User: The target is profilin from Palpitomonas bilix: MNSWKKLLVERLIEEDGAKGAVIWGLDGSVCACAGMSGSEAEFMEVDRVLEDPAEAKLRGVFLNGERFTVLSAPSGQCLKAICGDVVLTAAKSRTTIIAAMHTVSSDKLITTSGKGAEELAQELRESDC

The starting minibinder is: SRYTVTAYAYEDDDGSEAFVIVIRRDGREAGTPEQGIQMKPEDEDEAREQIERWAEENEVEDPDEIAEAAIRKFRKARRKLRAYRAA

Backbone model:
């Protein structure tokens, strides 16, 4: 049984309401995914934002042919980006990159979207992962 | 043509307020603001200016109505963010 898949489904899909999520190793290998394929192209775009947030804020990030506007990417540890009503959240631990997509309504704060990915990455960092 | 207007407020990396306004043409699939506009205005005045320019360039039928709706959504989003930060 894949324990990464359990974490992804319980913490990101069921508890946090993501419509899609992926956990990558830092080399782009897919530890788990659901609702997102975790393709090499997706990984490279997310990793590009985390490595060079200033450039990404200027150019945007491209996922599956859609241009997302980068809203926040402090210190290369996490990012939040939006296209229409879809928010991409990604967060990095010592060994993983966790990404999730949420559909947001006008009644919700973007700030509260994607907390599951941020919290899981933080918990992994606290466990030296 | 009819449009859907959404606004979001969030805390930028330096702790300041930041905003996104999305105007989409109705009948389009979620995620893509095709035939619309997605912007990150610094304040309400810039939001009005960008919306007015977009509406003129795209010959939007009711530009004042759309701009008013967007500014209402912008103000609502800003109020929600400020309330959240104060809690």
């Amino acid at each position: 049984m894949n324990s990464w898949k359990k974490l992804l489904v319980e913490r990101l899909i069921e508890e946090d309401g993501a419509k899609g999520a992926v956990i990558w190793g830092l080399d782009g290998s897919v530890c788990a995914c659901a609702g997102m394929s975790g393709s090499e192209a997706e990984f490279m775009e997310v990793d590009r934002v985390l490595e060079d947030p200033a450039e990404a804020k200027l150019r945007g990030v491209f996922l599956n042919g859609e241009r997302f506007t980068v809203l926040s990417a402090p210190s290369g540890q996490c990012l939040k980006a939006i296209c229409g009503d879809v928010v991409l959240t990604a967060a990095k631990s010592r060994t993983t990159i966790i990404a999730a997509m949420h559909t947001v309504s006008s009644d919700k704060l973007i700030t509260t979207s994607g907390k599951g990915a941020e919290e899981l990455a933080q918990e992994l960092r606290e466990s030296d992962c | 043509s009819r449009y859907t207007v959404t606004a979001y407020a969030y805390e930028d990396d330096d702790g300041s307020e930041a905003f996104v306004i999305v105007i989409r043409r109705d009948g389009r699939e979620a995620g893509t603001p095709e035939q619309g506009i997605q912007m990150k205005p610094e304040d309400e005045d810039e939001a009005r200016e960008q919306i007015e320019r977009w509406a003129e360039e795209n010959e939007v039928e009711d530009p004042d109505e759309i701009a008013e709706a967007a500014i209402r959504k912008f103000r609502k989003a800003r109020r929600k963010l400020r309330a959240y930060r104060a809690a």

All structures and effects on binding here are a model's predictions, with nothing measured in an assay.

What do the binder substitutions R24A, in strand 2, and T32E, in a loop, do?

Advisor: They are predicted to leave binding about the same. Neither position holds a lasting contact with the target before or after, though binder Q38 gains packing against target T69. The parent sequence stays as it is.

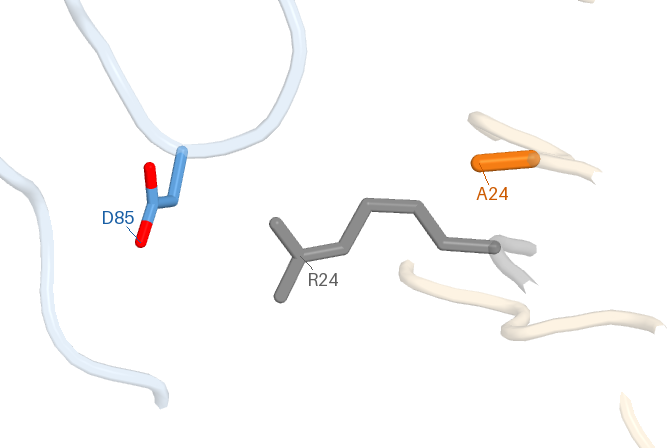
Binder R24A near target D85, with the old side chain gray, the new one orange and the target blue. Dashes in these pictures mark polar contacts in a single prediction; the text follows the consensus of the predictions, so the two can differ.

User: What about T6A, in strand 1?

Advisor: This step is predicted to improve binding. Alanine gives up threonine's contact with target S106, while binder R24, Q38 and Y84 gain packing against target G84, T69 and T111, respectively. The smaller side chain may let the binder settle more closely elsewhere. T6A joins the parent sequence.

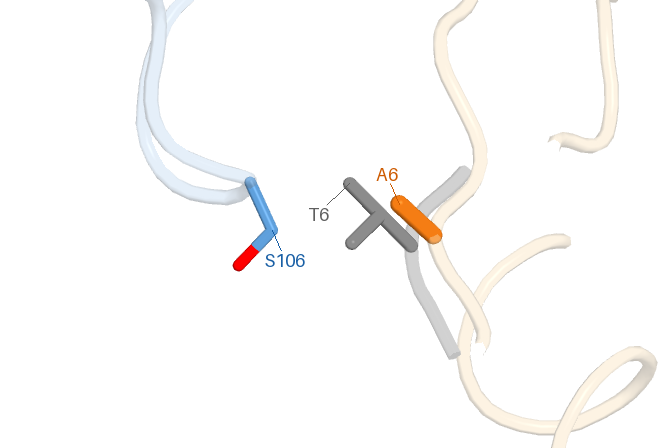
Binder T6A beside target S106.

User: And Y8R, along the same strand?

Advisor: It is predicted to impair binding and is dropped. Tyrosine lies against target I82, V104, S106 and I110. Arginine keeps I82 and I110, adding a salt bridge to target D85 and hydrogen bonds to the V104 and S105 backbone, but binder V20, R24 and Q38 lose some packing. The polar links apparently cannot replace a ring on this largely hydrophobic patch.

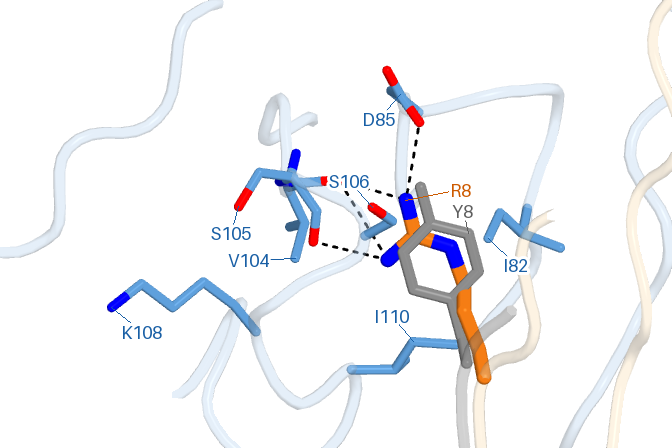
Binder Y8R among target I82, D85, V104, S105 and I110.

User: How does Q38I, in strand 3, fare?

Advisor: It is far inferior by the score and is discarded. Glutamine rests on target T69 and L71 and hydrogen-bonds to the V70 backbone. With isoleucine, the binder cannot be placed reliably, so there are no new contacts to explain the loss.

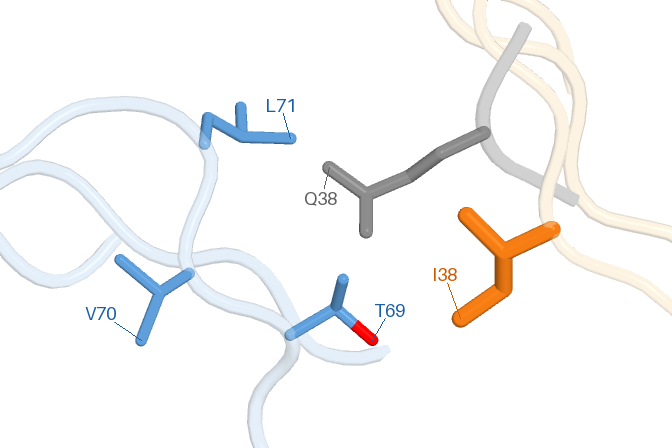
Binder Q38I with target T69, V70 and L71.

User: What if Y10W, in strand 1, comes with A30I, in a loop?

Advisor: The pair is predicted to diminish binding and is not kept. Tryptophan retains target L71 and reaches T111, while position 30 makes no stable contact either way. Binder D13 and Q38 lose hydrogen bonds to the target backbone, and R24 leaves target G84. The larger ring may shift the fit, but its effect is not isolated.

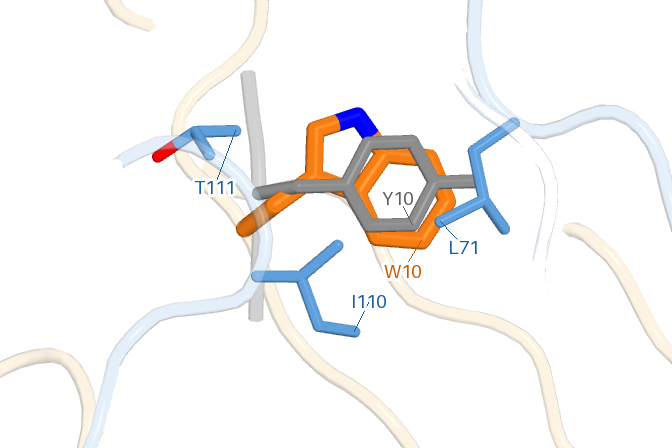
Binder Y10W with target L71, I110 and T111.

User: And Q38M with K76I, in helix 2?

Advisor: This step is inferior by the score, so the parent sequence stands. Methionine keeps target T69 but loses L71 and the V70 hydrogen bond. Isoleucine, being uncharged, gives up lysine's salt bridge to target D107. Either substitution could be responsible.

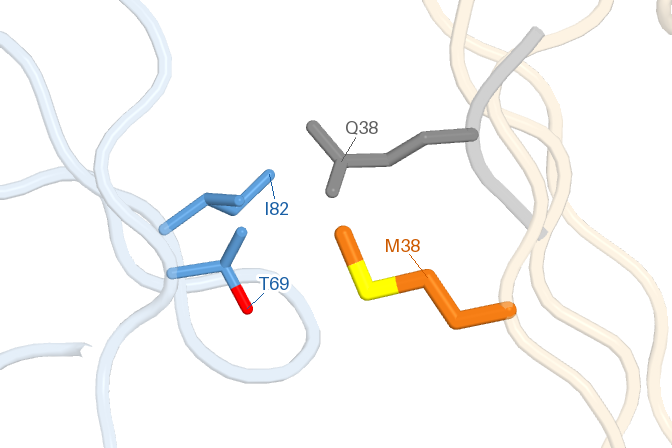
Binder Q38M near target T69 and I82, with the old binder overlaid on the new pose.

User: What happens with D13P, in a loop, and L81A, in helix 2?

Advisor: Together they are predicted to impair binding severely, and both are dropped. In the parent sequence, D13 forms a salt bridge with target K57, touches S72 and P74, and hydrogen-bonds to the A73 backbone; binder L81 meets target L109. The variant has no dependable placement. Losing the charge, restricting the loop or shortening the leucine could each contribute.

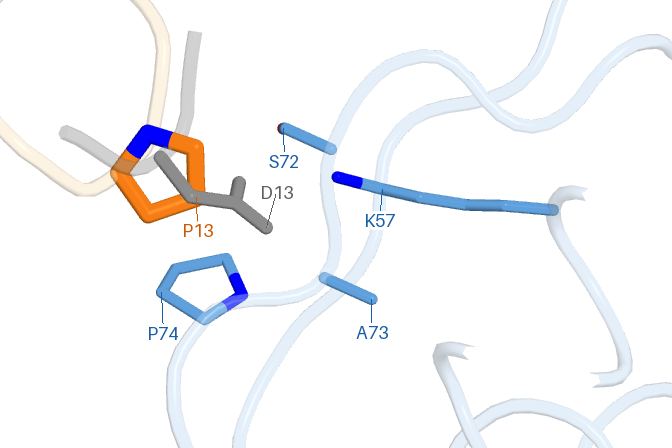
Binder D13P, overlaid on the earlier design's pose, near target K57, S72, A73 and P74.

User: How about Y8L with V20W, in strand 2?

Advisor: They are predicted to diminish binding and are set aside. Leucine keeps target V104, S106 and I110 but loses I82. Tryptophan holds target I82 and trades L71 for T69 and a hydrogen bond to the G84 backbone, while binder Q38 loses its contacts with target T69 and V70. Redistributing bulk this way seems to fit the surface less well.

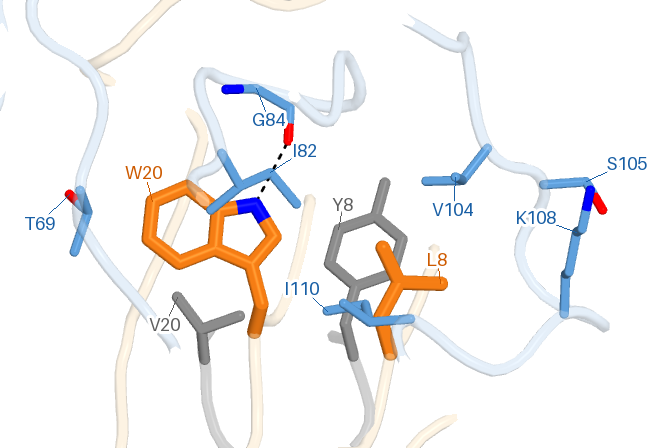
Binder Y8L and V20W with target T69, I82, G84, V104 and I110.

User: What do Y8F and R24H do?

Advisor: By the score, the result is far inferior, and it is not retained. Phenylalanine removes the hydroxyl from the ring lying against target I82, V104 and I110, and histidine replaces an arginine touching target G84. The modelled complex is too uncertain to show which matters.

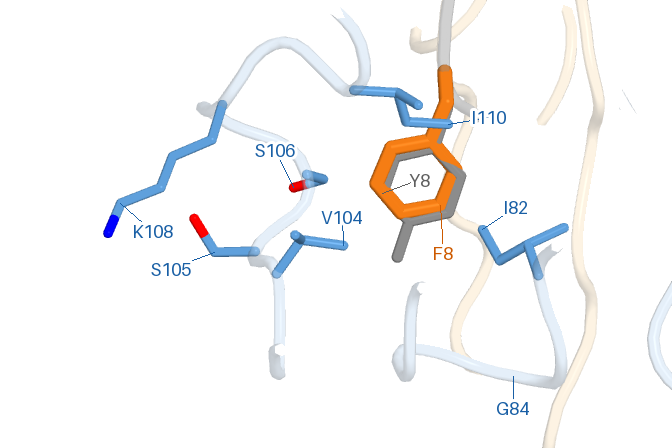
Binder Y8F among target I82, V104, S106 and I110.

User: And A9S, in strand 1, with D13N?

Advisor: This step is predicted to diminish binding sharply and is rejected. Position 9 goes from grazing target L109 and I110 to a backbone hydrogen bond with I110, and the binder's E11 backbone bonds to target T111, which binder Y84 leaves. Asparagine keeps only target P74, losing S72, A73 and the K57 salt bridge. That suggests the acidic side chain matters, though serine may share the blame.

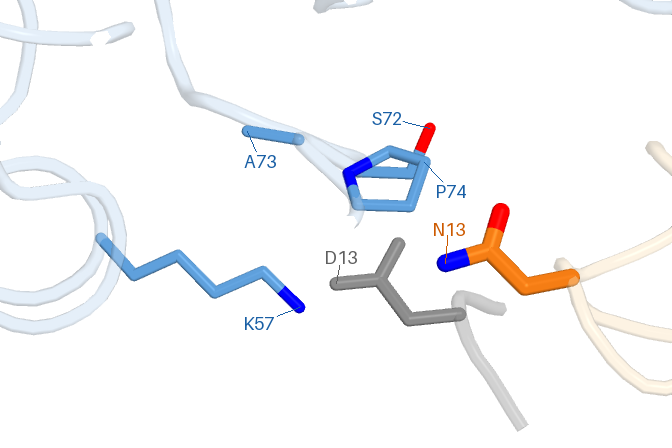
Binder D13N with target K57, S72, A73 and P74.

User: What about A9G with K80A, in helix 2?

Advisor: These are predicted to boost binding, and both enter the parent sequence. Glycine makes backbone-to-backbone hydrogen bonds with target K108 and I110, and the binder's E11 backbone bonds to target T111. Position 80 moves from target D107 to the hydrophobic L109. Closer backbone pairing and nonpolar packing plausibly outweigh the lost links of binder R24 to target G84 and binder Q38 to target V70.

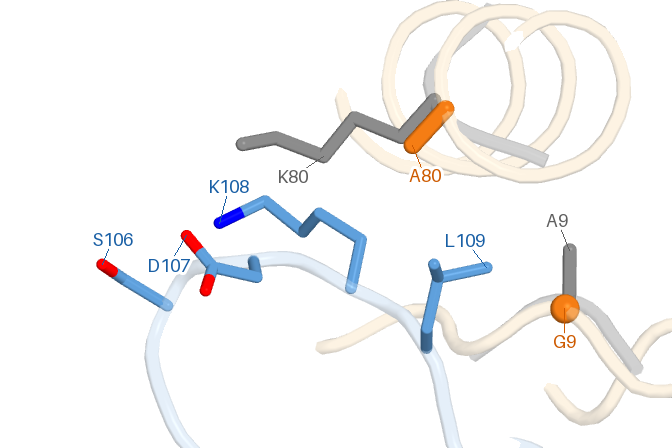
Binder A9G and K80A beside target S106, D107, K108 and L109.

User: How do Y8N and Y10F fare together?

Advisor: They are far inferior by the score, and neither stays. Binder Y8 contacts target I82, V104, K108 and I110 in the parent sequence, and binder Y10 covers target L71 and I110. No trustworthy arrangement emerges for the variant; losing the ring at position 8 is a plausible cause.

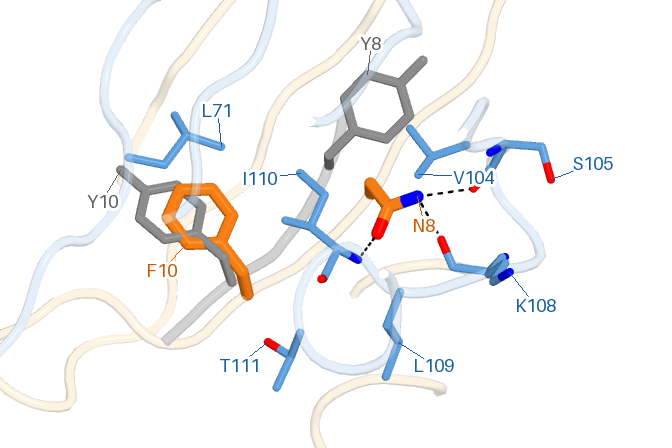
Binder Y8N and Y10F with target L71, V104, K108 and I110.

User: And Y8N with I37V, in strand 3?

Advisor: This pairing is predicted to impair binding greatly and is dropped. Asparagine hydrogen-bonds to the target backbone at S105 and I110 but gives up packing with I82, V104 and K108. Binder G9 loses its bond to target I110, and binder Q38 leaves target T69 and L71. Position 37 has no lasting contact either way, which points to the missing ring without proving it.

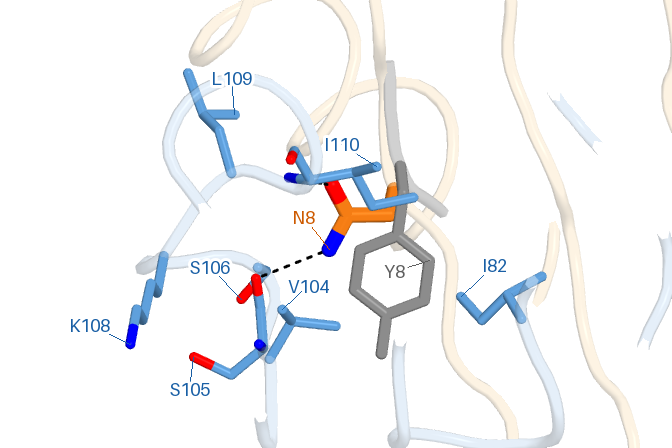
Binder Y8N among target I82, V104, S105 and I110.

User: What comes of A7G and Y8V, both in strand 1?

Advisor: The variant is far inferior by the score and is discarded. Binder A7 only brushes target K108 beforehand, and the new complex is too uncertain to read. Valine may be too short to cover tyrosine's patch, and another glycine may loosen the strand.

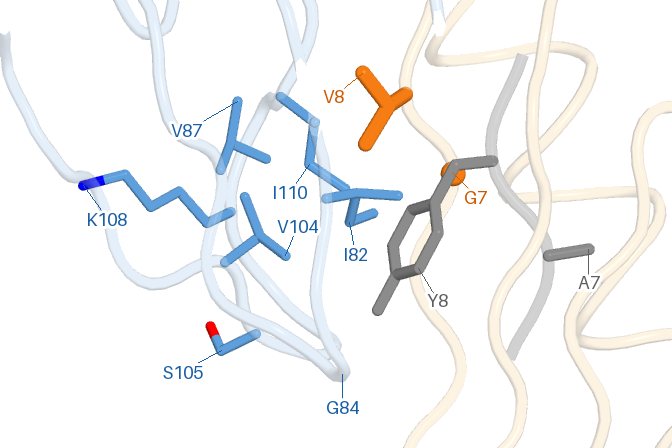
Binder A7G and Y8V near target I82, V104, K108 and I110.

User: What about Y10W with A77G, in helix 2?

Advisor: They are predicted to diminish binding greatly, leaving the parent sequence unchanged. There, Y10 sits on target L71 and I110, and binder A77 skims target K108. The variant cannot be positioned with confidence. Both steps containing Y10W fare poorly, hinting at excess bulk, though glycine could also weaken the helix.

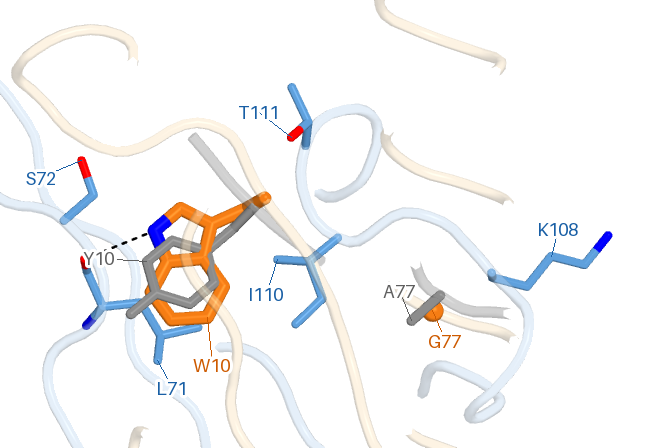
Binder Y10W and A77G with target L71, K108, I110 and T111.

User: And A77F with L81M?

Advisor: This step is far inferior by the score and is not carried forward. Phenylalanine extends alanine's faint contact to packing against target S106, D107 and K108, methionine keeps target L109, and binder D13 gains a hydrogen bond to target S72. These contacts do not explain the decline.

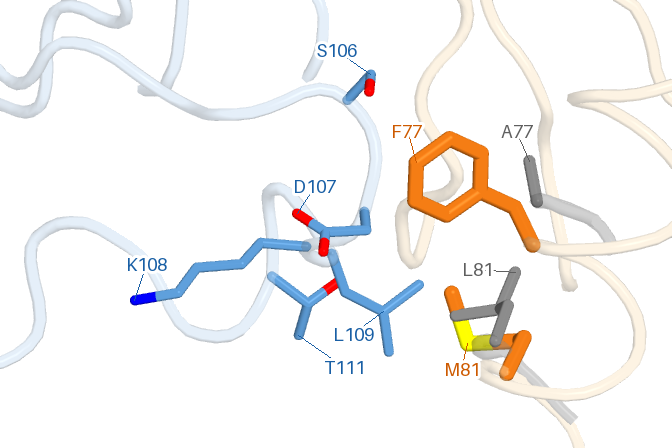
Binder A77F and L81M beside target S106, D107, K108 and L109.

User: How does Y8F do with E56A, in helix 1?

Advisor: The pair is predicted to impair binding and is left out. Phenylalanine retains target I82, V104 and I110 but loses K108, while position 56 has no stable contact in either form. Tyrosine's hydroxyl may help seat the ring, although an indirect effect of E56A is possible.

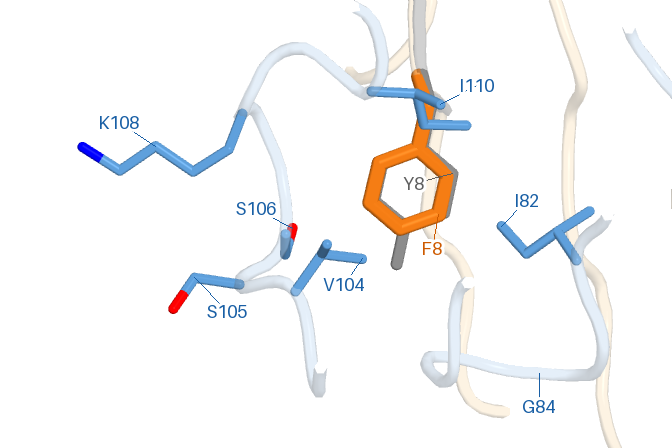
Binder Y8F with target I82, V104, K108 and I110.

User: What about E17P, in strand 2, and G36V, in strand 3?

Advisor: The result is superior by the score and becomes the parent sequence. Valine supplies a side chain that meets target T69, where glycine makes no lasting contact. Binder R24 regains target G84, and binder K76 forms a salt bridge with target D107. The added packing may help, but proline could also contribute without engaging the target.

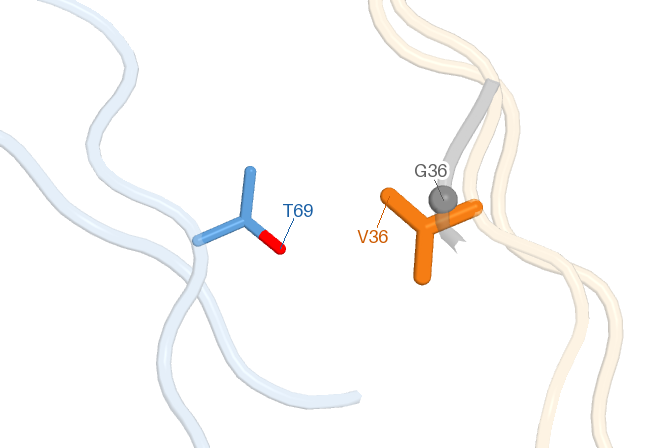
Binder G36V beside target T69.

User: And A30P with L81I?

Advisor: They are predicted to improve binding, and both are kept. Position 30 still only grazes target E66, and isoleucine rests on target L109 as leucine does. Binder E34 gains packing with target C83, and binder A80 with target L109. Proline may steady its loop, or isoleucine may adjust the helix's fit; their effects are not separated.

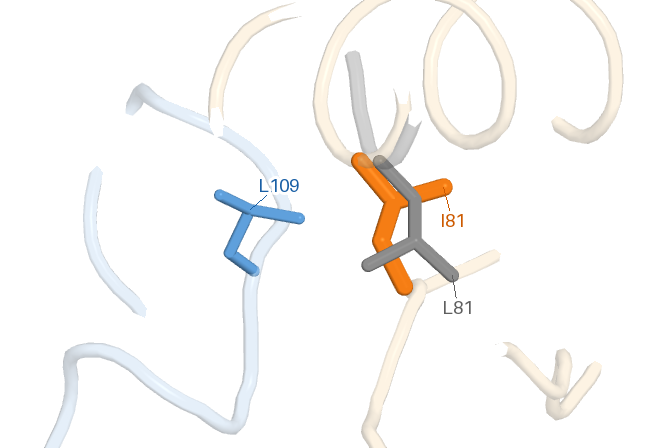
Binder L81I beside target L109.

User: Which design is best overall?

Advisor: The one carrying T6A, A9G, E17P, A30P, G36V, K80A and L81I is far superior to the start by the score, with a confidently modelled interface. Its sequence is: SRYTVAAYGYEDDDGSPAFVIVIRRDGREPGTPEQVIQMKPEDEDEAREQIERWAEENEVEDPDEIAEAAIRKFRKARRAIRAYRAA

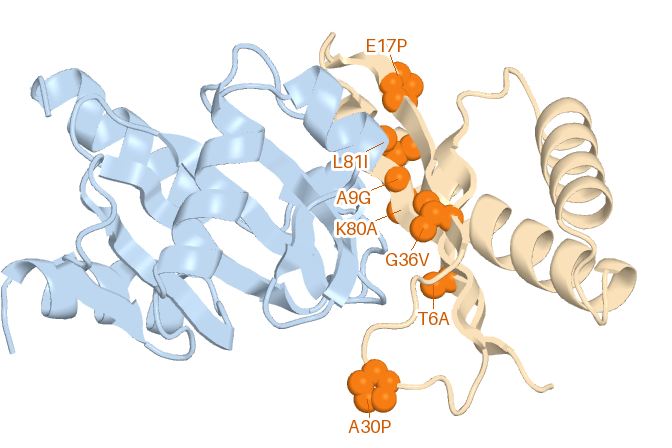
The whole final complex, with the target pale blue, the binder pale orange and side chains that differ from the start as orange spheres.

User: What does this target want from a binder?

Advisor: The predictions favor a strand whose backbone bonds to target K108, I110 and T111, here through binder G9 and E11, with a small residue at position 6. They favor tyrosines at binder positions 8 and 10, covering target I82, V104, I110 and L71, aspartate at 13 facing target K57, and glutamine at 38 against target L71. Target L109 suits hydrophobic packing from binder A80, I81 and Y84. In the final model, binder R28 also pairs with target E66, and binder E34 meets target C83 and G84, though no step tests either.

The predictions argue against replacing binder Y8 or Q38, removing the charge at 13, or adding bulky rings at 10, 20 or 77, with the caution that most of this evidence comes from paired substitutions.